The binder, a nanobody, covered a patch of short strands and loops, bordered by helix, on DNA primase from Gammaproteobacteria. This surface offered phenylalanine and histidine rings for packing, along with exposed backbone and a few charged side chains.

Target sequence: MAGRIPRVFINDLLARTDIVDLIDARVKLKKQGKNFHACCPFHNEKTPSFTVNGEKQFYHCFGCGAHGNAIDFLMNYDKLEFVETVEELAAMHNLEVPFKQAAAPARSSAIRGKRFIS

Starting nanobody: QVQLVESGGGLVQAGGSLRLSCAASGATDSLTSVTWFRQAPGKEREFVAAVSFPGDITTYLPSVKGRFTISRDNAKNTVYLQMSSLKPEDTAVYYCGGIKGGGVPTGRGIDYWGQGTQVTVSS

Predicted structure:
Amino acid sequence: MAGRIPRVFINDLLARTDIVDLIDARVKLKKQGKNFHACCPFHNEKTPSFTVNGEKQFYHCFGCGAHGNAIDFLMNYDKLEFVETVEELAAMHNLEVPFKQAAAPARSSAIRGKRFIS
Amino acid sequence: QVQLVESGGGLVQAGGSLRLSCAASGATDSLTSVTWFRQAPGKEREFVAAVSFPGDITTYLPSVKGRFTISRDNAKNTVYLQMSSLKPEDTAVYYCGGIKGGGVPTGRGIDYWGQGTQVTVSS
Repeated sequence: MAGRIPRVFINDLLARTDIVDLIDARVKLKKQGKNFHACCPFHNEKTPSFTVNGEKQFYHCFGCGAHGNAIDFLMNYDKLEFVETVEELAAMHNLEVPFKQAAAPARSSAIRGKRFIS
Repeated sequence: QVQLVESGGGLVQAGGSLRLSCAASGATDSLTSVTWFRQAPGKEREFVAAVSFPGDITTYLPSVKGRFTISRDNAKNTVYLQMSSLKPEDTAVYYCGGIKGGGVPTGRGIDYWGQGTQVTVSS
């Protein structure tokens, strides 16, 4: 069941998602010029340092360094694993995740010399 | 591991311009943003401007917006603060601070500080 998700699907999903709306539903944002601001949900602060940019579809906290796209935000805020996050976001857009068949892993002797794969 | 060195400060007449530099060295690939702060004698350190390296997001203190511009040169690992239309109120020691991050929420503040550069705006 745990297959790879095509990168083109992930990029399409992100292109369909407005990070500003996604974040604002969870953390109330205030518009300031090209950016939106709030106190960061990932660390304790009184001064807003959490910044969201709608044109770049990216967030960055200048107080703690937390950053990313919509998928990164959901993983960190909702504490979801990557596949769970992609599935949830796809469901919001009435899409099914097109899992690829996993490539055959390297044989067992190579695995002993390597520290992955899952 | 990251060292930050400010330069470009000095004495300038009101209405003049200066460009400050924040040169980063060491393990700079872990650095996710640079922020300029300033501190006048007897005052608290004040945020001035910042740039995030992921996404190139910039933000400014409202009182400097339109007069100051933050930019970076990745080839030189240097962040600049172009200051124009300087006022005596801009007189301060200017510091750059850097945040080390990997995109994982950490709750850390500024990880690296420079030594500061004096800017003096005379009337």

All structures and binding effects described here were computed, not measured. Residues are numbered sequentially along each chain, without an antibody numbering scheme.

At the start, binder residues S33, A50, S52, I57, T59 and I99 surrounded target F62. Each trial was compared with the parent sequence, the best design up to that point.

## Trial 1: T106Y

Predicted binding was weaker with T106Y in CDR3. The threonine had hydrogen-bonded to the backbone of target C64, a bond the much longer tyrosine probably could not reproduce. The variant could not be placed reliably on the target.

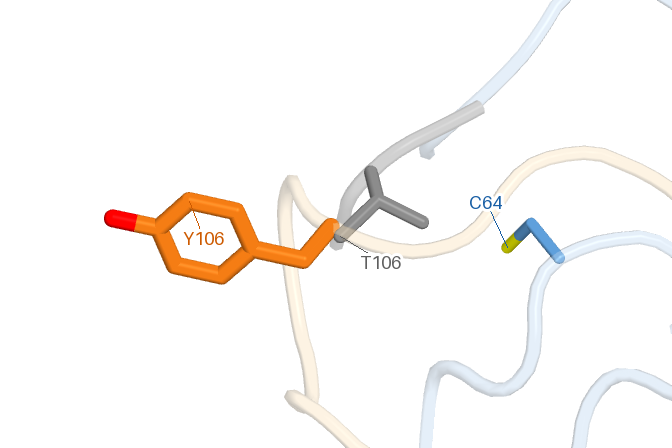
T106Y beside target C64, with the old side chain gray, the new one orange and target residues blue. Here and below, any dashes link polar atoms that lie close in one sampled model; the description keeps to bonds found in a majority of the models.

## Trial 2: T32S and P105G

Together, T32S and P105G were predicted to be damaging. In CDR3, P105 had rested against target F42, A66 and N76, while T32 in CDR1 only grazed the surface. Glycine would remove proline's packing and rigidity, but the binding geometry was uncertain and the mutations were not tested separately.

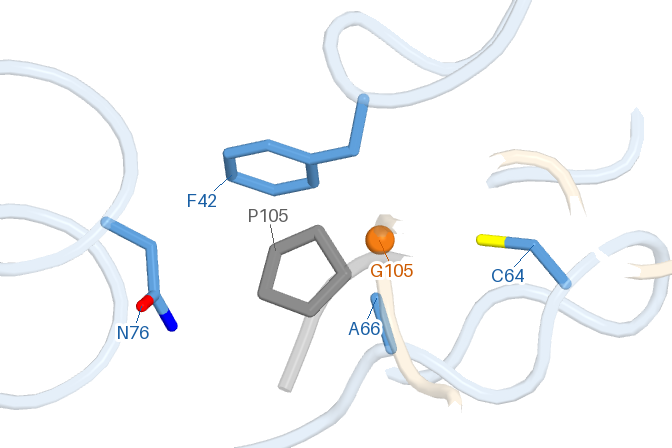
P105G overlaid on the parent pose, near target F42, C64, A66 and N76.

## Trial 3: T35N

The CDR1 mutation T35N had a strongly negative predicted effect and left no dependable model of the complex. T35 had only brushed target F62, too little contact to explain so large a loss.

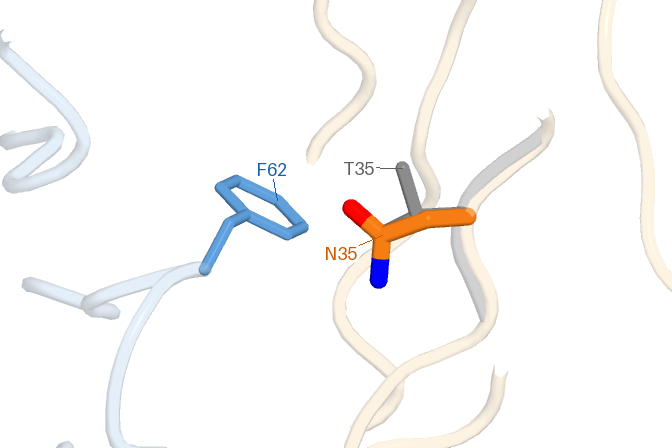
T35N overlaid on the parent pose, beside target F62.

## Trial 4: G107Y

G107Y in CDR3 weakened predicted binding. The glycine had lain at the fringe of target F42, H43 and C64. A bulky ring may not have fitted there, although the variant's placement was too uncertain to tell.

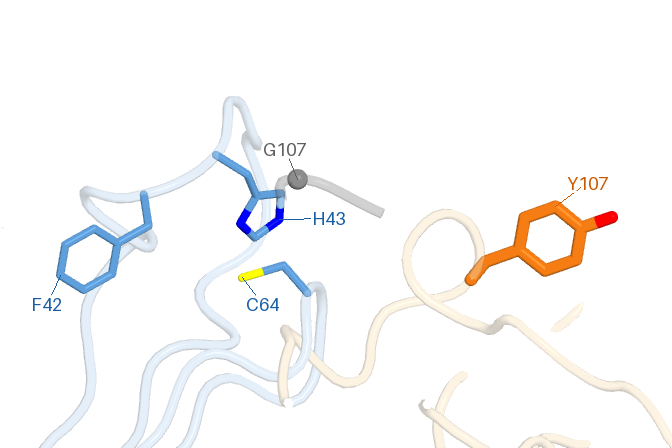
G107Y overlaid on the parent pose, near target F42, H43 and C64.

## Trial 5: I57K, T58M, I99E and G109P

Combining I57K, T58M, I99E and G109P was predicted to be highly damaging, and no clear binding mode emerged. I57 in CDR2 had packed against target F58, F62 and nearby residues, and I99 in CDR3 against target F62 and G63. Burying charges at these hydrophobic contacts was plausibly costly, though no single mutation could be blamed.

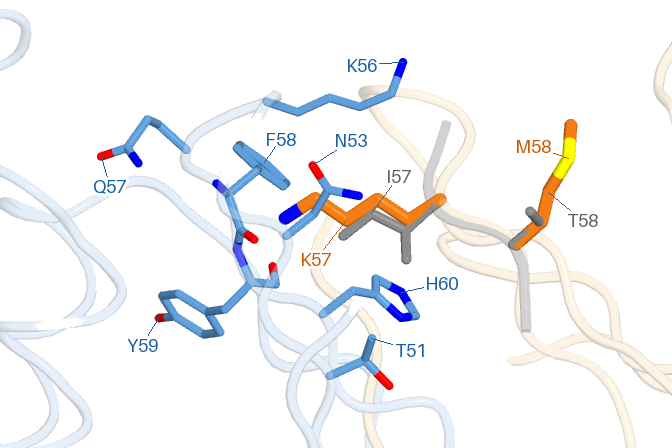
I57K and T58M overlaid on the parent pose, near target T51, N53, F58 and Y59.

## Trial 6: T32Y

With T32Y, predicted binding was much weaker. The threonine had sat just within reach of target H60, G65 and H67. Tyrosine may have crowded this edge of the interface, but no reliable structure supported that inference.

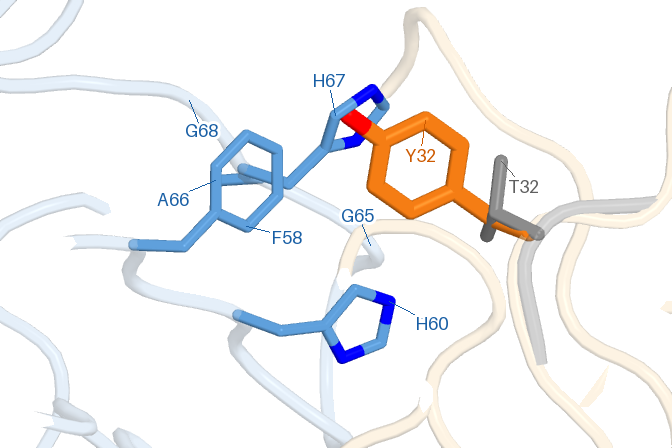
T32Y overlaid on the parent pose, near target H60, G65 and H67.

## Trial 7: P54L

The predicted effect of P54L was strongly negative. Proline had fitted against target F58 and H67, whereas the leucine variant found no convincing position. Both residues are nonpolar, so proline's compact shape or its restraint of CDR2 probably mattered.

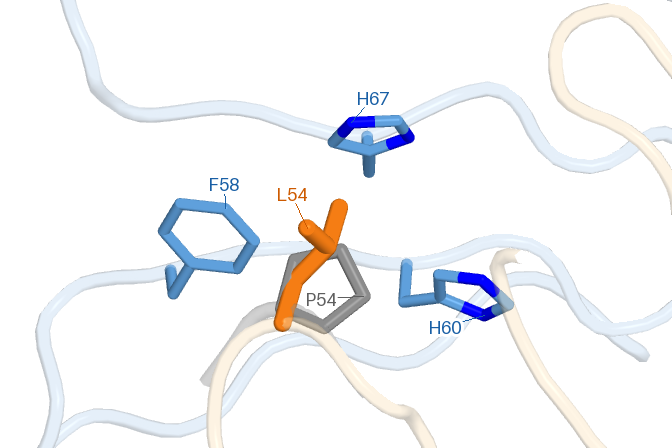
P54L overlaid on the parent pose, near target F58, H60 and H67.

## Trial 8: G103R and T106R

Predicted binding was stronger with G103R and T106R in CDR3. G103 had hardly reached the target, but R103 packed against target F58 and D72, formed a salt bridge with D72 and made a backbone hydrogen bond to N76. Binder G102 also gained backbone-to-backbone hydrogen bonds with target G65 and H67. R106 lost the threonine's bond to target C64 and made no lasting contact. Both mutations entered the parent sequence.

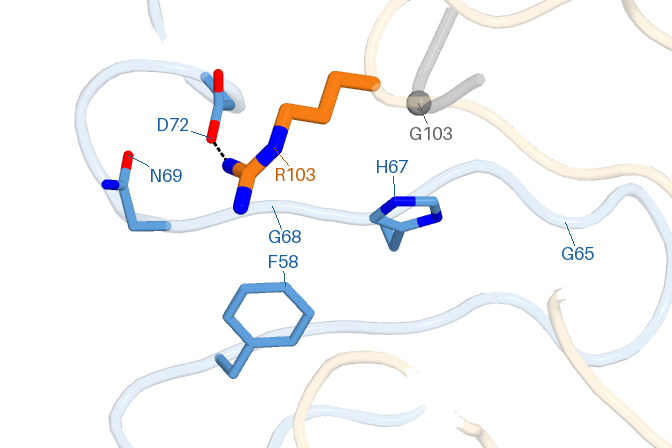
G103R with target F58, G65, H67 and D72.

## Trial 9: R103G

The reversion R103G, with R106 retained, made predicted binding much weaker. The salt bridge to target D72 disappeared, as did the backbone bonds of binder G102. This isolated the contribution of R103, which apparently both paired with an acidic side chain and held its own loop against the target.

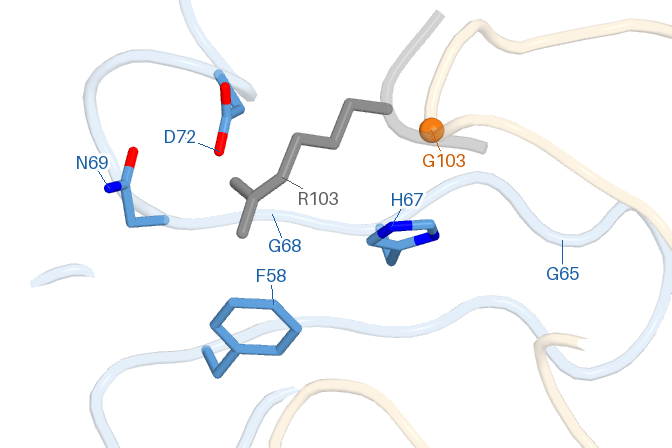
R103G with target F58, G65, H67 and D72.

## Trial 10: S52D and D56S

The CDR2 pair S52D and D56S was predicted to be very damaging. Position 52 kept its contact with target F62 but lost H60, and position 56 lost its salt bridge and backbone hydrogen bond to target K56. The nanobody shifted, gaining contacts elsewhere but pulling its P54 away from target F58 and H67. Net charge was unchanged, suggesting that the location of the acid mattered.

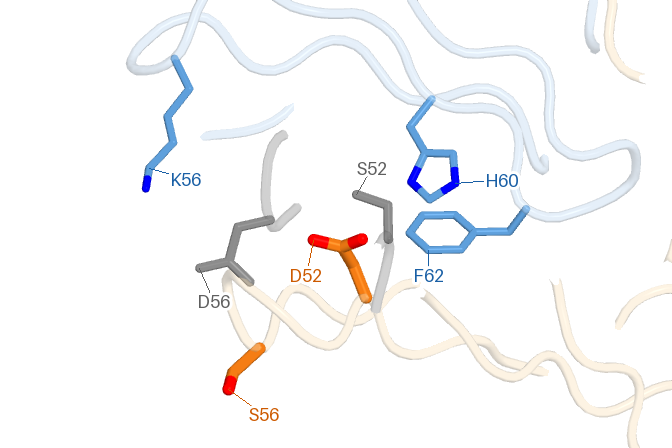
S52D and D56S with target K56, H60 and F62.

## Trial 11: T35F, V51M, T59Y and G107A

T35F, V51M, T59Y and G107A together had a large negative predicted effect. T59 had packed against target F62, which T35 and V51 touched lightly. Enlarging all of them may have overfilled the space around that ring, although the new arrangement remained unresolved.

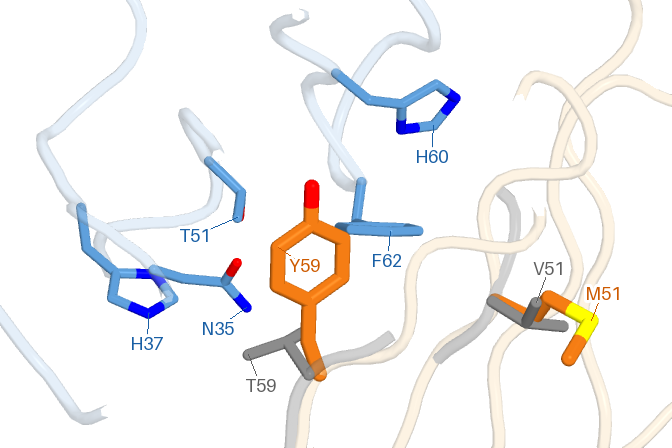
T59Y and V51M overlaid on the parent pose, near target H37, T51, H60 and F62.

## Trial 12: G101E

G101E in CDR3 left predicted binding far weaker, with no trustworthy bound structure. G101 had skimmed target G65 and H67, the backbone partners of neighboring G102. A charged side chain may have prevented that close approach.

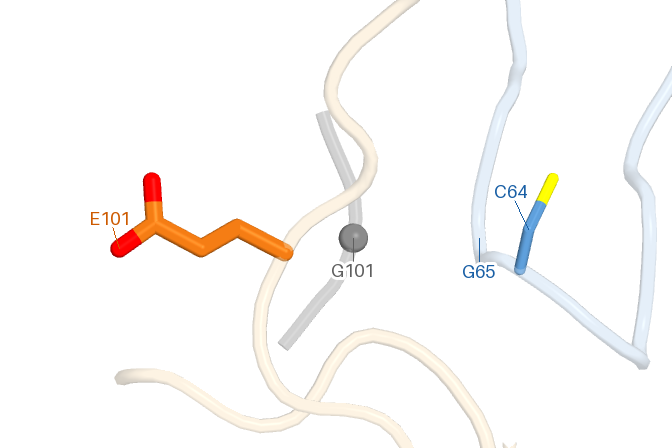
G101E with target C64 and G65.

## Trial 13: S52P, I57T, T59S and R108L

The set S52P, I57T, T59S and R108L was predicted to be severely damaging. S52, I57 and T59 had all packed against target F62. Smaller side chains at 57 and 59 would cover less surface, and proline might distort CDR2, but the poorly defined complex left the cause open.

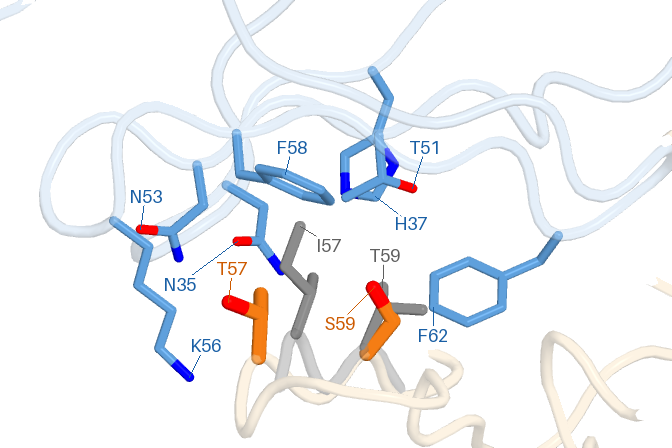
I57T and T59S overlaid on the parent pose, near target N53, F58 and F62.

## Trial 14: S33M, V51G, G55Q and R108Y

Predicted binding was far weaker after S33M, V51G, G55Q and R108Y, and the nanobody's position became uncertain. S33 had lain against target F62, and G55 had made a backbone hydrogen bond to target K56. Added bulk at either site, or loss of support for CDR2 from V51, could have contributed.

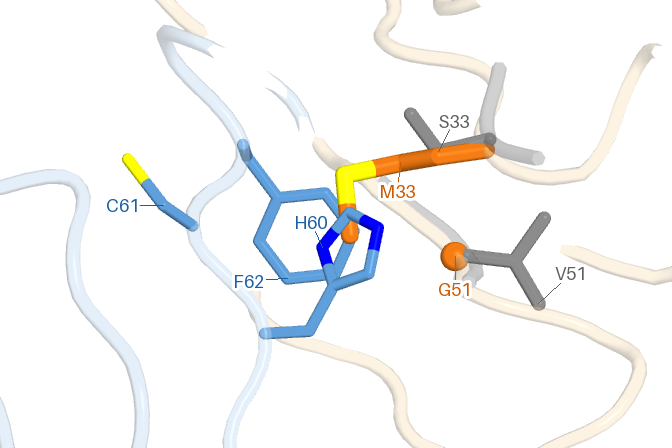
S33M and V51G overlaid on the parent pose, near target H60, C61 and F62.

## Trial 15: G55A

G55A in CDR2 was predicted to be advantageous. Alanine kept the backbone hydrogen bond to target K56 and added packing against F58. Binder S33 and P54 gained packing with target H60, and binder S52 hydrogen-bonded to it. In exchange, binder D56 lost its backbone bond to target K56, and I57 lost contact with target Y59 and F62. The methyl group seemed to reseat the loop against the target's rings, and A55 joined the parent sequence.

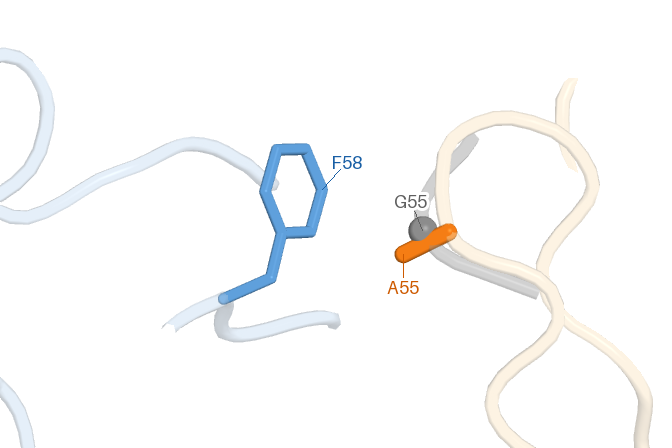
G55A beside target F58.

## Trial 16: T32S, T58R, T59V and I99L

The predicted effect of T32S, T58R, T59V and I99L was positive, and all were carried forward. V59, with a methyl in place of threonine's hydroxyl, reached target H37 and T51 as well as F62. L99 covered target F62 and G63 in addition to C64 and G65, where I99 had packed in the parent sequence. Binder R103 gained contact with target M75.

R58 simply kept the backbone bond to target N35, and S32 gave up the packing T32 had by then made with target H67. Broader nonpolar contact at 59 and 99 was a plausible explanation, but no mutation was isolated.

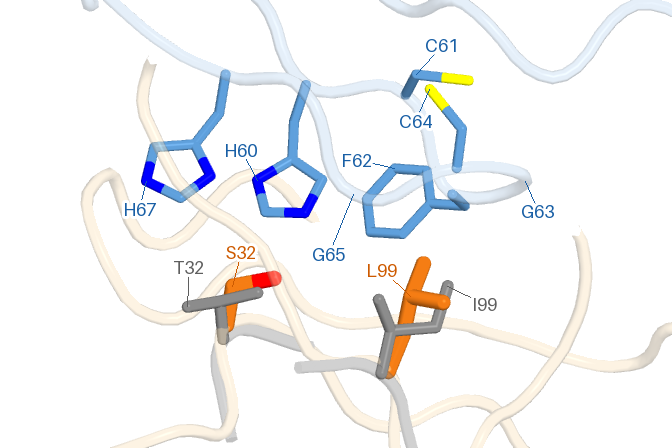
I99L and T32S with target H60, F62, G63, C64, G65 and H67.

## Trial 17: F53L

F53L in CDR2 was predicted to be tolerated, with binding essentially unchanged. Neither side chain made sustained contact with the target. A backbone hydrogen bond appeared between binder R106 and target C64 without evident benefit, and the parent sequence was kept.

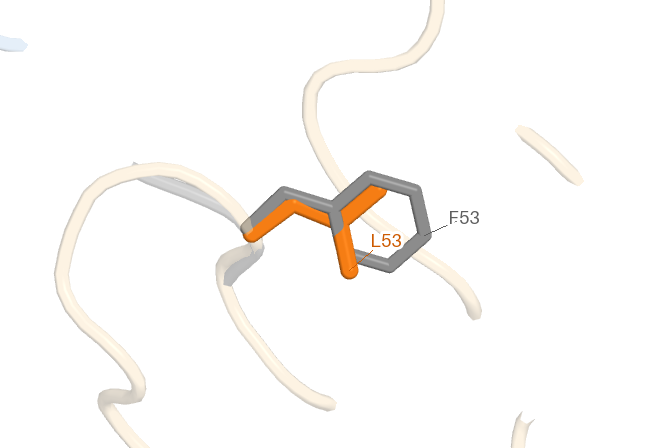
F53L, with no target residue near enough to be drawn.

## The resulting design

The best design came from trial 16: QVQLVESGGGLVQAGGSLRLSCAASGATDSLSSVTWFRQAPGKEREFVAAVSFPADIRVYLPSVKGRFTISRDNAKNTVYLQMSSLKPEDTAVYYCGGLKGGRVPRGRGIDYWGQGTQVTVSS

It carried T32S, G55A, T58R, T59V, I99L, G103R and T106R. Its predicted binding was much stronger than that of the starting nanobody, and its interface was modeled with confidence.

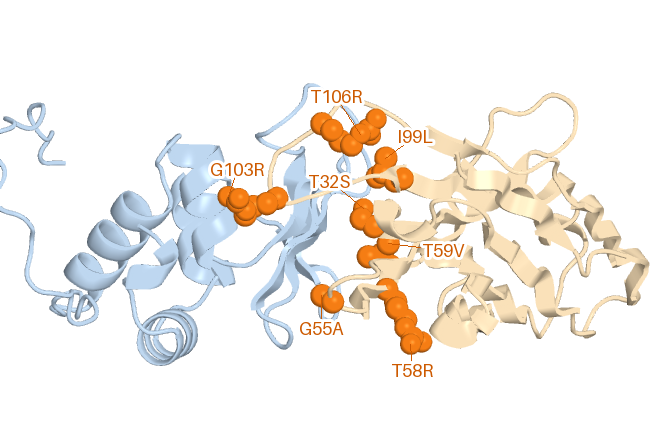
The final complex, with the target pale blue, the binder pale orange and side chains changed from the start as orange spheres.

The predictions favored a close-fitting collar around target H60 and F62, with small side chains at binder positions 33, 50 and 52 and aliphatic ones at 59 and 99. Against target F58 they favored binder P54, A55 and I57, with acidic D56 facing target K56. In CDR3, they favored arginine at 103 near target D72 and the retention of glycines, with G102 and G109 bonding to the target backbone.

The changes to avoid were large side chains at binder positions 32, 101 and 107, tyrosine at 106, asparagine at 35 and leucine at 54. Less certainly, because the evidence came from combined mutations, the predictions also disfavored losing P105 and adding charge or bulk to the collar around target F62.